A histidine that carries a phosphoryl group during bacterial sugar uptake marks this site on the phosphocarrier protein HPr, here from the Terrabacteria group. The binder is a helical miniprotein of 80 residues. Every structure and outcome below comes from computer prediction, not from laboratory measurement.

Target: MLRVNIMINNETGLHARPAALFAQTAQQFKSKVTISHAGNHGDAKSVLNILGLGICKGTEILVEADGVDERDALKALQNLVESNFTNTQFLVNDPGRKE

Starting binder: SLSPAEQLRIYRNILKEQAEELKTAKSVNEVKDIKLIISHAQGDIEASPLNSPEWIEVRARFKKLKKRIDEKLAAFEAAQ

Structure prediction before any mutation:
């Protein structure tokens, strides 16, 4: 299991499109991915769980990944946030593709 | 974690907000963003084990809205 703290700095936080992209990216990996904020947690592969956490601009979140691809999962999610949700295509059918 | 009632409220808010966004969308990119949100929320609902009438209704609403989104995307692309 690996974990990383990620600062959410975009204007809308993890709402609407950012939430959907975060969940979509996490879904590309086999690892279990958990997102936590202020003592609450949820499944990072679920748009509903992400929206339920109420993550706003200026929030630091904890992301945990546990599985065979846990490192790749965390790297992809960190890159997504750092790029300000300017999408990258993690949906291609190439399991060897890494960021 | 979210109670079933809180989950339904969030899903209904997503449906309401994105249906309004779809009515006023001015570009292919705006409709694609709506599609992304709705497709992921629909995936969550389909993975849920809950089968109450409220969940069935909400799933049907997501399916209908996804159809409307795809129709509007096609209309924008045909107009260009």
């Amino acid at each position: 299991m690996l974990r990383v703290n990620i600062m959410i700095n975009n204007e809308t936080g993890l709402h609407a499109r950012p939430a959907a992209l975060f969940a979509q990216t996490a879904q590309q990996f086999k690892s279990k991915v958990t997102i936590s904020h202020a003592g609450n947690h949820g499944d990072a592969k679920s748009v509903l769980n992400i929206l339920g956490l109420g993550i706003c601009k200026g929030t630091e979140i904890l992301v945990e990944a546990d599985g065979v691809d846990e490192r790749d999962a965390l790297k992809a999610l960190q890159n997504l946030v750092e790029s300000n949700f300017t999408n990258t295509q993690f949906l291609v059918n190439d399991p060897g593709r890494k960021e | 974690s979210l109670s079933p009632a809180e989950q339904l409220r969030i899903y209904r808010n997503i449906l309401k907000e994105q249906a309004e966004e779809l009515k006023t969308a001015k570009s292919v990119n705006e409709v694609k963003d709506i599609k992304l949100i709705i497709s992921h929320a629909q995936g969550d609902i389909e993975a849920s084990p809950l089968n109450s009438p409220e969940w069935i209704e909400v799933r049907a609403r997501f399916k209908k809205l996804k159809k409307r989104i795809d129709e509007k995307l096609a209309a924008f692309e045909a107009a260009q």

Mutations always refer to the binder. Each mutant is made from the baseline, the best design so far, and compared with it.

## Mutant 1: L36W and D44H

How do L36W and D44H affect binding?

Result: Negatively, by prediction. On the binder's second helix, Leu36 rests against target Ala20 and Leu21, while Asp44 hydrogen-bonds to target Ser46 and the backbone of Val47 and Leu48. The mutant has no reliable placement, and either bulky ring could be responsible.

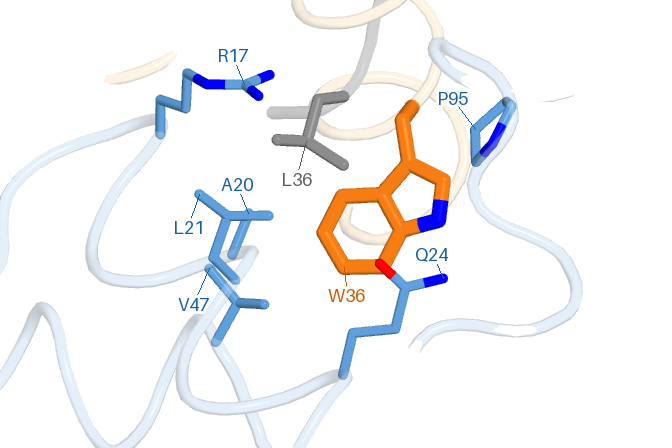
L36W near target Ala20 and Leu21, with the old side chain gray, the new one orange and target residues blue. Only one of the repeated predictions is pictured each time, with dashes for its possible hydrogen bonds; the discussion ignores those that don't recur across predictions.

## Mutant 2: H40L and G43K

What do H40L and G43K do to the strength of the complex?

Result: They strengthen it in the prediction. On the second helix, His40 meets target Gln24 and Val47. Leu40 keeps both and adds Ala20, which binder Ile37 now also reaches. Lys43 grazes target Gln27, where glycine had no steady partner. Better nonpolar contact may help, but neither mutation can be credited alone. Both enter the baseline.

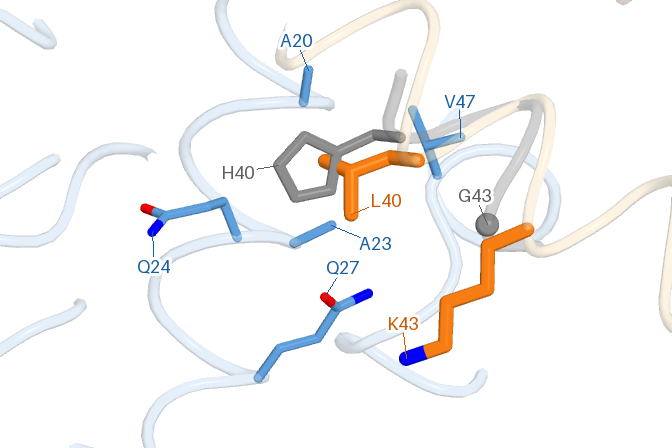
H40L and G43K with target Ala20, Gln24, Gln27 and Val47.

## Mutant 3: L2D

Can I order L2D without worrying about losing binding?

Result: No, predicted binding drops. Leu2, in the binder's opening loop, covers target Leu48 and Gly52. Aspartate gives no dependable pose, plausibly because a charge suits this greasy patch poorly.

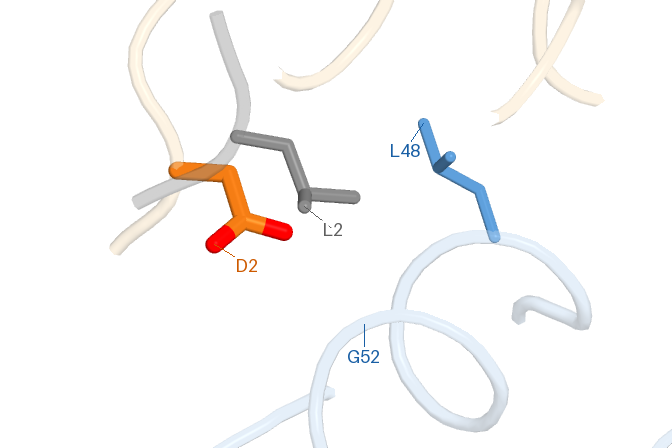
L2D beside target Leu48 and Gly52.

## Mutant 4: D44I

If I introduce D44I, what happens to binding?

Result: Predicted binding decreases. Isoleucine cannot reproduce the side-chain hydrogen bonds from binder Asp44 to target Ser46 and the neighboring backbone. That loss probably explains why the complex becomes uncertain.

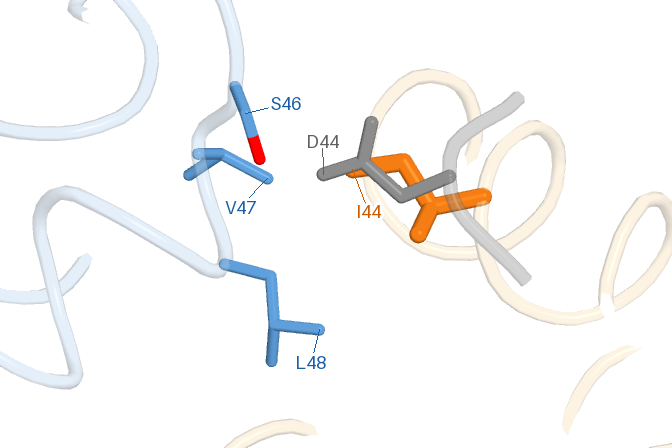
D44I with target Ser46, Val47 and Leu48.

## Mutant 5: Q7L

What does Q7L do to the binder's hold?

Result: It impairs modelled binding. Gln7, on the first helix, lies against target Leu48, but leucine finds no steady partner. The binder shifts: its Leu2 and Ile10 leave target Leu48, and Ile10 picks up Gly52. A greasier side chain need not fit a greasy neighbor better.

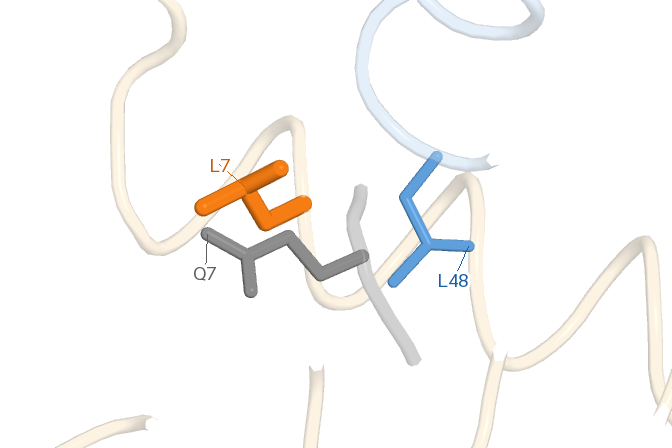
Q7L next to target Leu48.

## Mutant 6: E17R and L40F

Is E17R with L40F affinity-enhancing, affinity-reducing or neutral?

Result: Strongly affinity-reducing, as computed. Glu17, on the first helix, only brushes target Ala16, while binder Leu40 sits against target Ala20, Gln24 and Val47. No convincing pose remains. The charge reversal, the larger ring or both could be at fault.

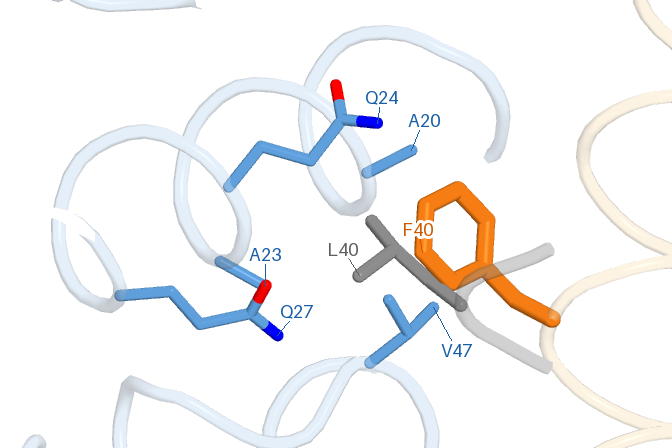
L40F with target Ala20, Gln24 and Val47.

## Mutant 7: Q18Y

How is binding affected by Q18Y?

Result: Negatively, in the model. Gln18, on the first helix, has only a glancing contact with target Ala16, yet tyrosine leaves the binder's placement uncertain. So light a contact does not explain the loss.

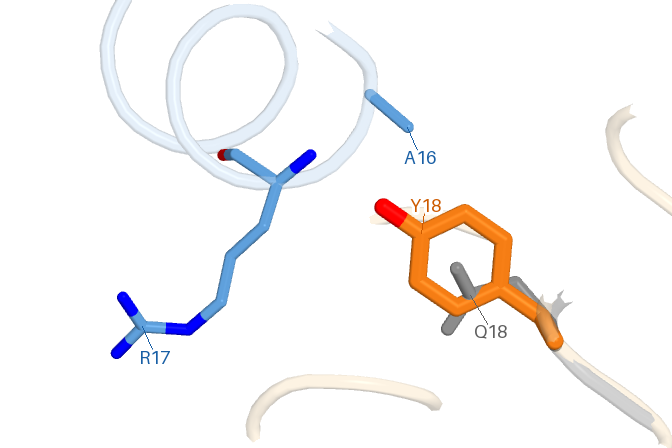
Q18Y laid onto the earlier design's pose, near target Ala16 and Arg17.

## Mutant 8: I37V

What does I37V do to the strength of the complex?

Result: It is predicted to strengthen it greatly. On the second helix, Ile37 contacts target Arg17 and Ala20, whereas Val37 meets Ala16. Binder Glu17 gains a hydrogen bond to target His15, though binder Leu36 loses touch with target Gln24. Trimming one carbon may let the helices settle better around this loop. I37V joins the baseline.

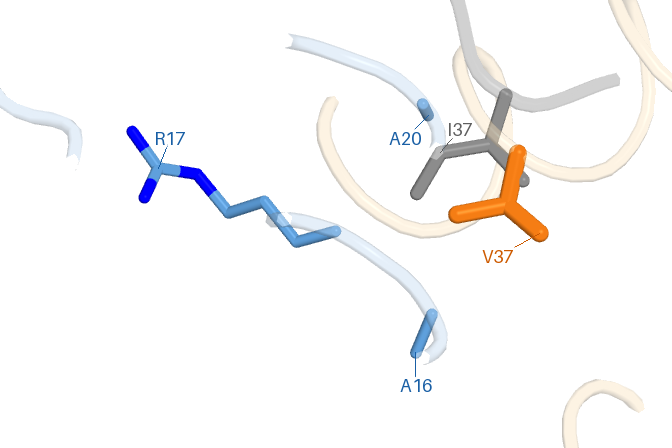
I37V with target Ala16, Arg17 and Ala20.

## Mutant 9: D44S

Can I order D44S and expect to keep binding?

Result: No, predicted binding falls sharply. Binder Ser44 merely skims target Leu48, and the hydrogen bonds to Ser46 and the backbone disappear. Serine is polar, but probably too short, and it lacks aspartate's charge.

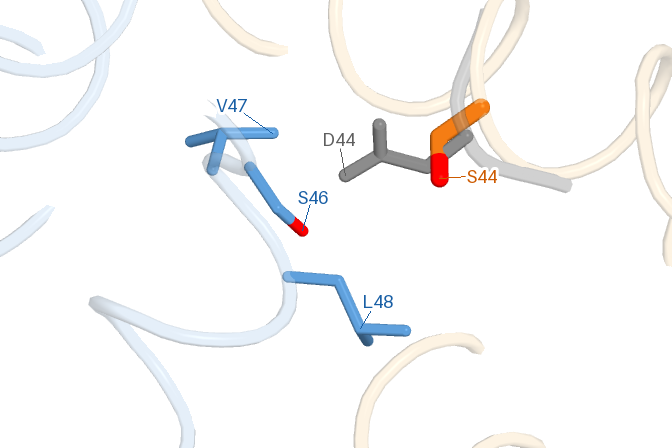
D44S with target Ser46, Val47 and Leu48.

## Mutant 10: L2F

If I introduce L2F, what happens to binding?

Result: Computed binding decreases greatly. Phe2 keeps target Gly52 but trades Leu48 for Asn49. Binder Ile10 slides from target Leu51 to Gly52, binder Asp44 loses side-chain contact with target Leu48, and the bond to target His15 goes. Shape seems to matter here as well as hydrophobicity.

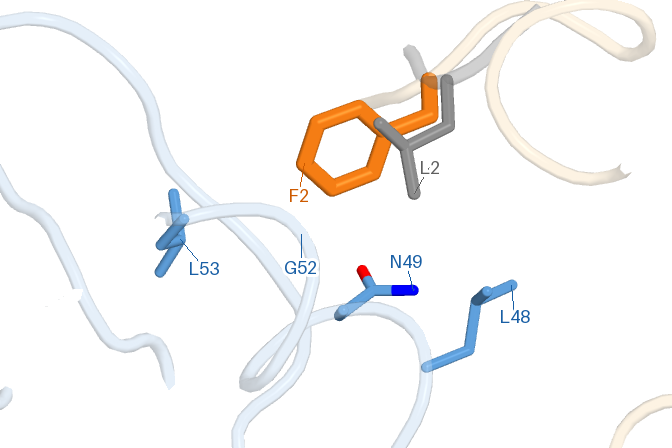
L2F with target Leu48, Asn49 and Gly52.

## Mutant 11: L40F and D44N

What do L40F and D44N do to the binder's hold?

Result: They severely impair predicted binding. Binder Leu40 covers target Ala20 and Val47, and binder Asp44 grips the Ser46 region. The mutant has no trustworthy pose. Phenylalanine may crowd its site and asparagine removes a charge, but their effects cannot be separated.

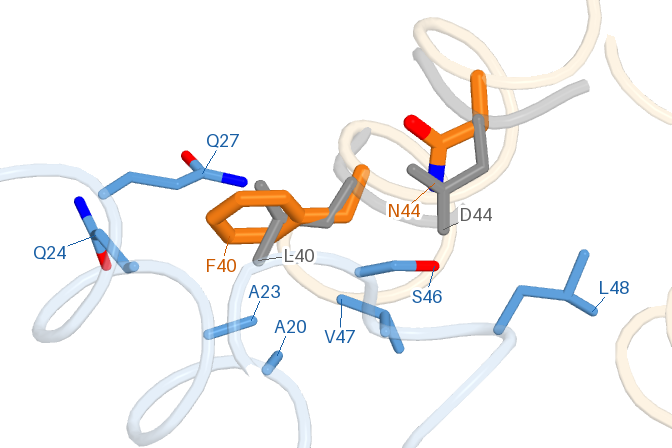
L40F and D44N with target Ala20, Ser46, Val47 and Leu48.

## Mutant 12: Q7N

Is Q7N affinity-enhancing, affinity-reducing or neutral?

Result: Strongly affinity-reducing in the prediction. The shorter Asn7 still touches target Leu48, but binder Glu17 loses its bond to target His15. The local contact does not account for so large a drop.

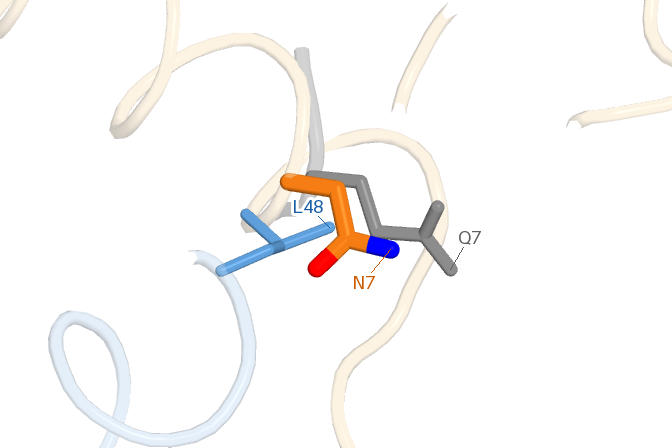
Q7N next to target Leu48.

## Mutant 13: I10M

How does I10M affect binding?

Result: Very negatively, by prediction. Met10, on the first helix, meets target Leu48 and Leu51 just as isoleucine does, yet the bond to target His15 disappears. The stiffer, branched isoleucine may hold the helix in place better.

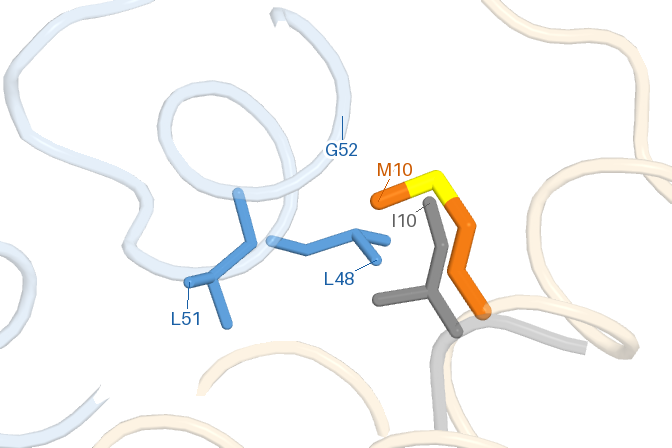
I10M with target Leu48, Leu51 and Gly52.

## Mutant 14: L2A

What does L2A do to the strength of the complex?

Result: It weakens the modelled complex. Ala2 keeps neither of leucine's contacts with target Leu48 and Gly52, presumably because a methyl group cannot reach them.

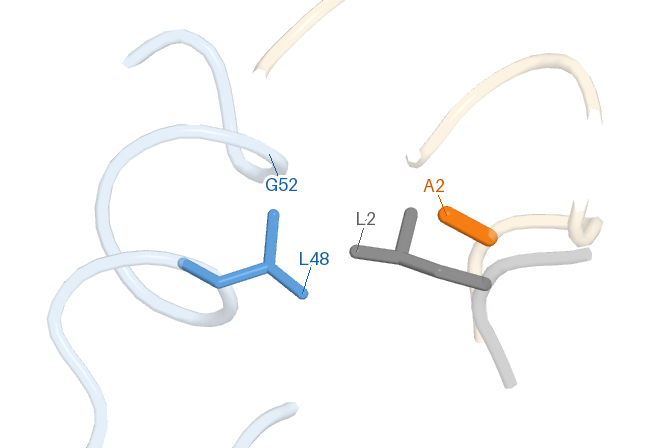
L2A beside target Leu48 and Gly52.

## Mutant 15: Q18N

Can I order Q18N without risking binding?

Result: No, binding is expected to drop steeply. Asn18 gives up the faint contact with target Ala16. Farther away, binder Leu40 leaves target Val47 and binder Asp44 lets go of target Ser46. Those losses may explain the drop, though their link to position 18 is unclear.

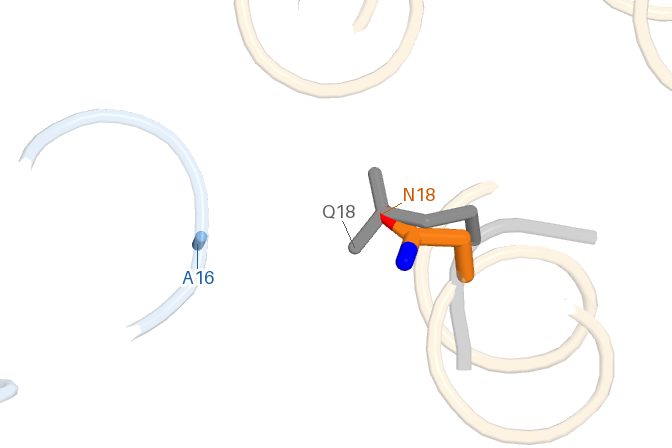
Q18N near target Ala16.

## Mutant 16: N13S

If I introduce N13S, what happens to binding?

Result: Predicted binding decreases. Asn13, on the first helix, lightly touches target His15, and serine does not. Binder Glu17 also loses its bond to that histidine, so asparagine may help support the arrangement.

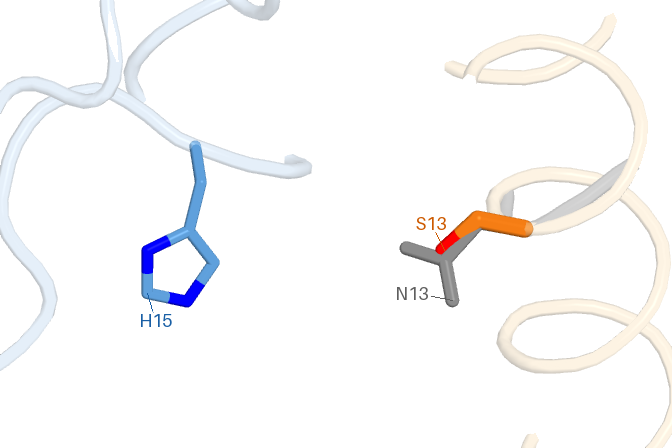
N13S near target His15.

## Mutant 17: L36A

What does L36A do to the binder's hold?

Result: It greatly impairs computed binding. Ala36 abandons target Ala20 and Leu21 and touches Phe90 instead, while binder Val37 loses target Ala16. Leucine's bulk appears necessary to cover this nonpolar helix face.

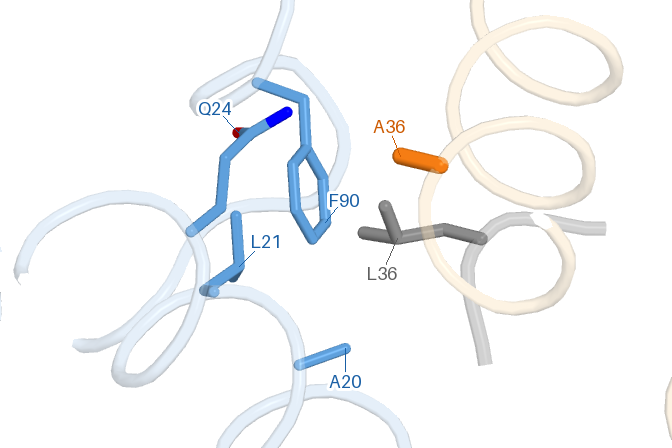
L36A with target Ala20, Leu21 and Phe90.

## Mutant 18: L40E

Is L40E affinity-enhancing, affinity-reducing or neutral?

Result: Affinity-enhancing, as predicted by the model. Glu40 keeps leucine's contacts with target Ala20 and Val47 and adds hydrogen bonds to Gln24 and Gln27. Binder Lys43 now bonds to target Gln27 too, and binder Asn29 reaches target Arg97. Glutamate's carbon stem seems to serve the nonpolar surface while its tip satisfies the amides. L40E joins the baseline.

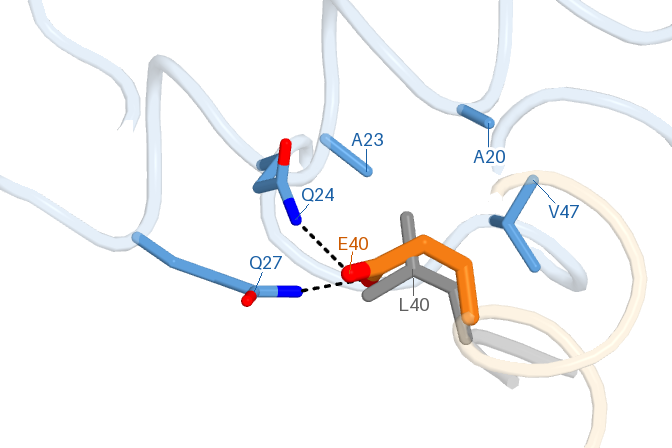
L40E with target Ala20, Gln24, Gln27 and Val47.

## Mutant 19: I14L and E40L

How do I14L and E40L affect binding?

Result: Negatively, in the prediction. On the first helix, Ile14 grazes target His15 and Ala16, whereas Leu14 leans on Leu51. Binder Leu40 still touches target Ala20, Gln24 and Val47 but loses the hydrogen bonds to Gln24 and Gln27. That reversal of L40E plausibly contributes, leaving the effect of I14L unknown.

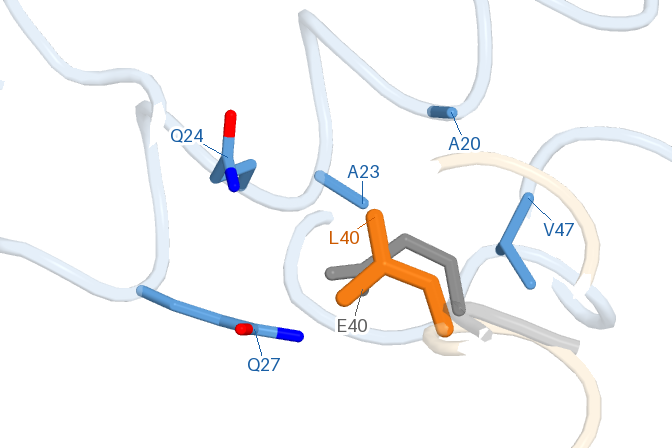
E40L with target Ala20, Gln24, Gln27 and Val47.

## The best design

Mutant 18 is the best overall, carrying I37V, H40E and G43K relative to the start. Its interface is modelled with confidence, and its predicted binding is far better than the starting binder's.

Final binder: SLSPAEQLRIYRNILKEQAEELKTAKSVNEVKDIKLVISEAQKDIEASPLNSPEWIEVRARFKKLKKRIDEKLAAFEAAQ

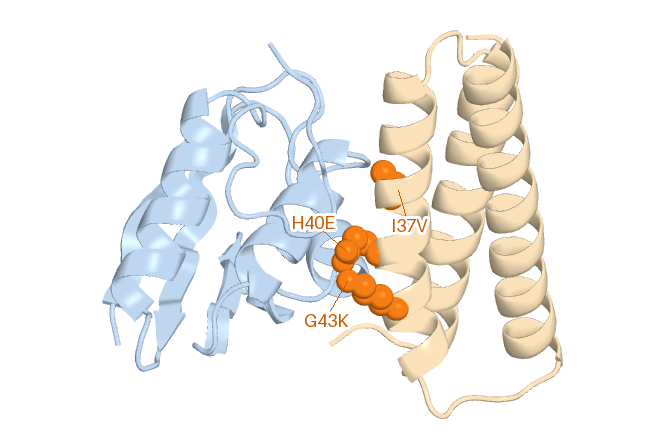
The final complex, with the target pale blue, the binder pale orange and side chains that differ from the start as orange spheres.

## What this target wants

The predictions favor well-fitted nonpolar side chains with precisely placed polar groups. Around target Leu48, Leu51 and Gly52, they favor binder Leu2, Gln7 and Ile10, alongside the untested Tyr11. Against target Ala16, Arg17, Ala20 and Leu21, they favor leucine at binder position 36 and the compact valine at 37.

Among polar positions, binder Asp44 is preferred for bonding to target Ser46 and the adjacent backbone, and binder Glu40, accompanied by Lys43, for target Gln24 and Gln27. Binder Glu17 bonds to target His15, a link missing from several weaker mutants. Binder Asp33 forms salt bridges with target Arg17 and Arg97, though its contribution is untested.

The predictions argue against replacing binder Asp44, shrinking Leu36, or putting a charged, tiny or aromatic residue at position 2. Large rings at 36 and 40 fare poorly, but only paired mutants test them. Even lightly engaged binder residues such as Asn13 and Gln18 are best left alone, since small changes there come with lost contacts elsewhere.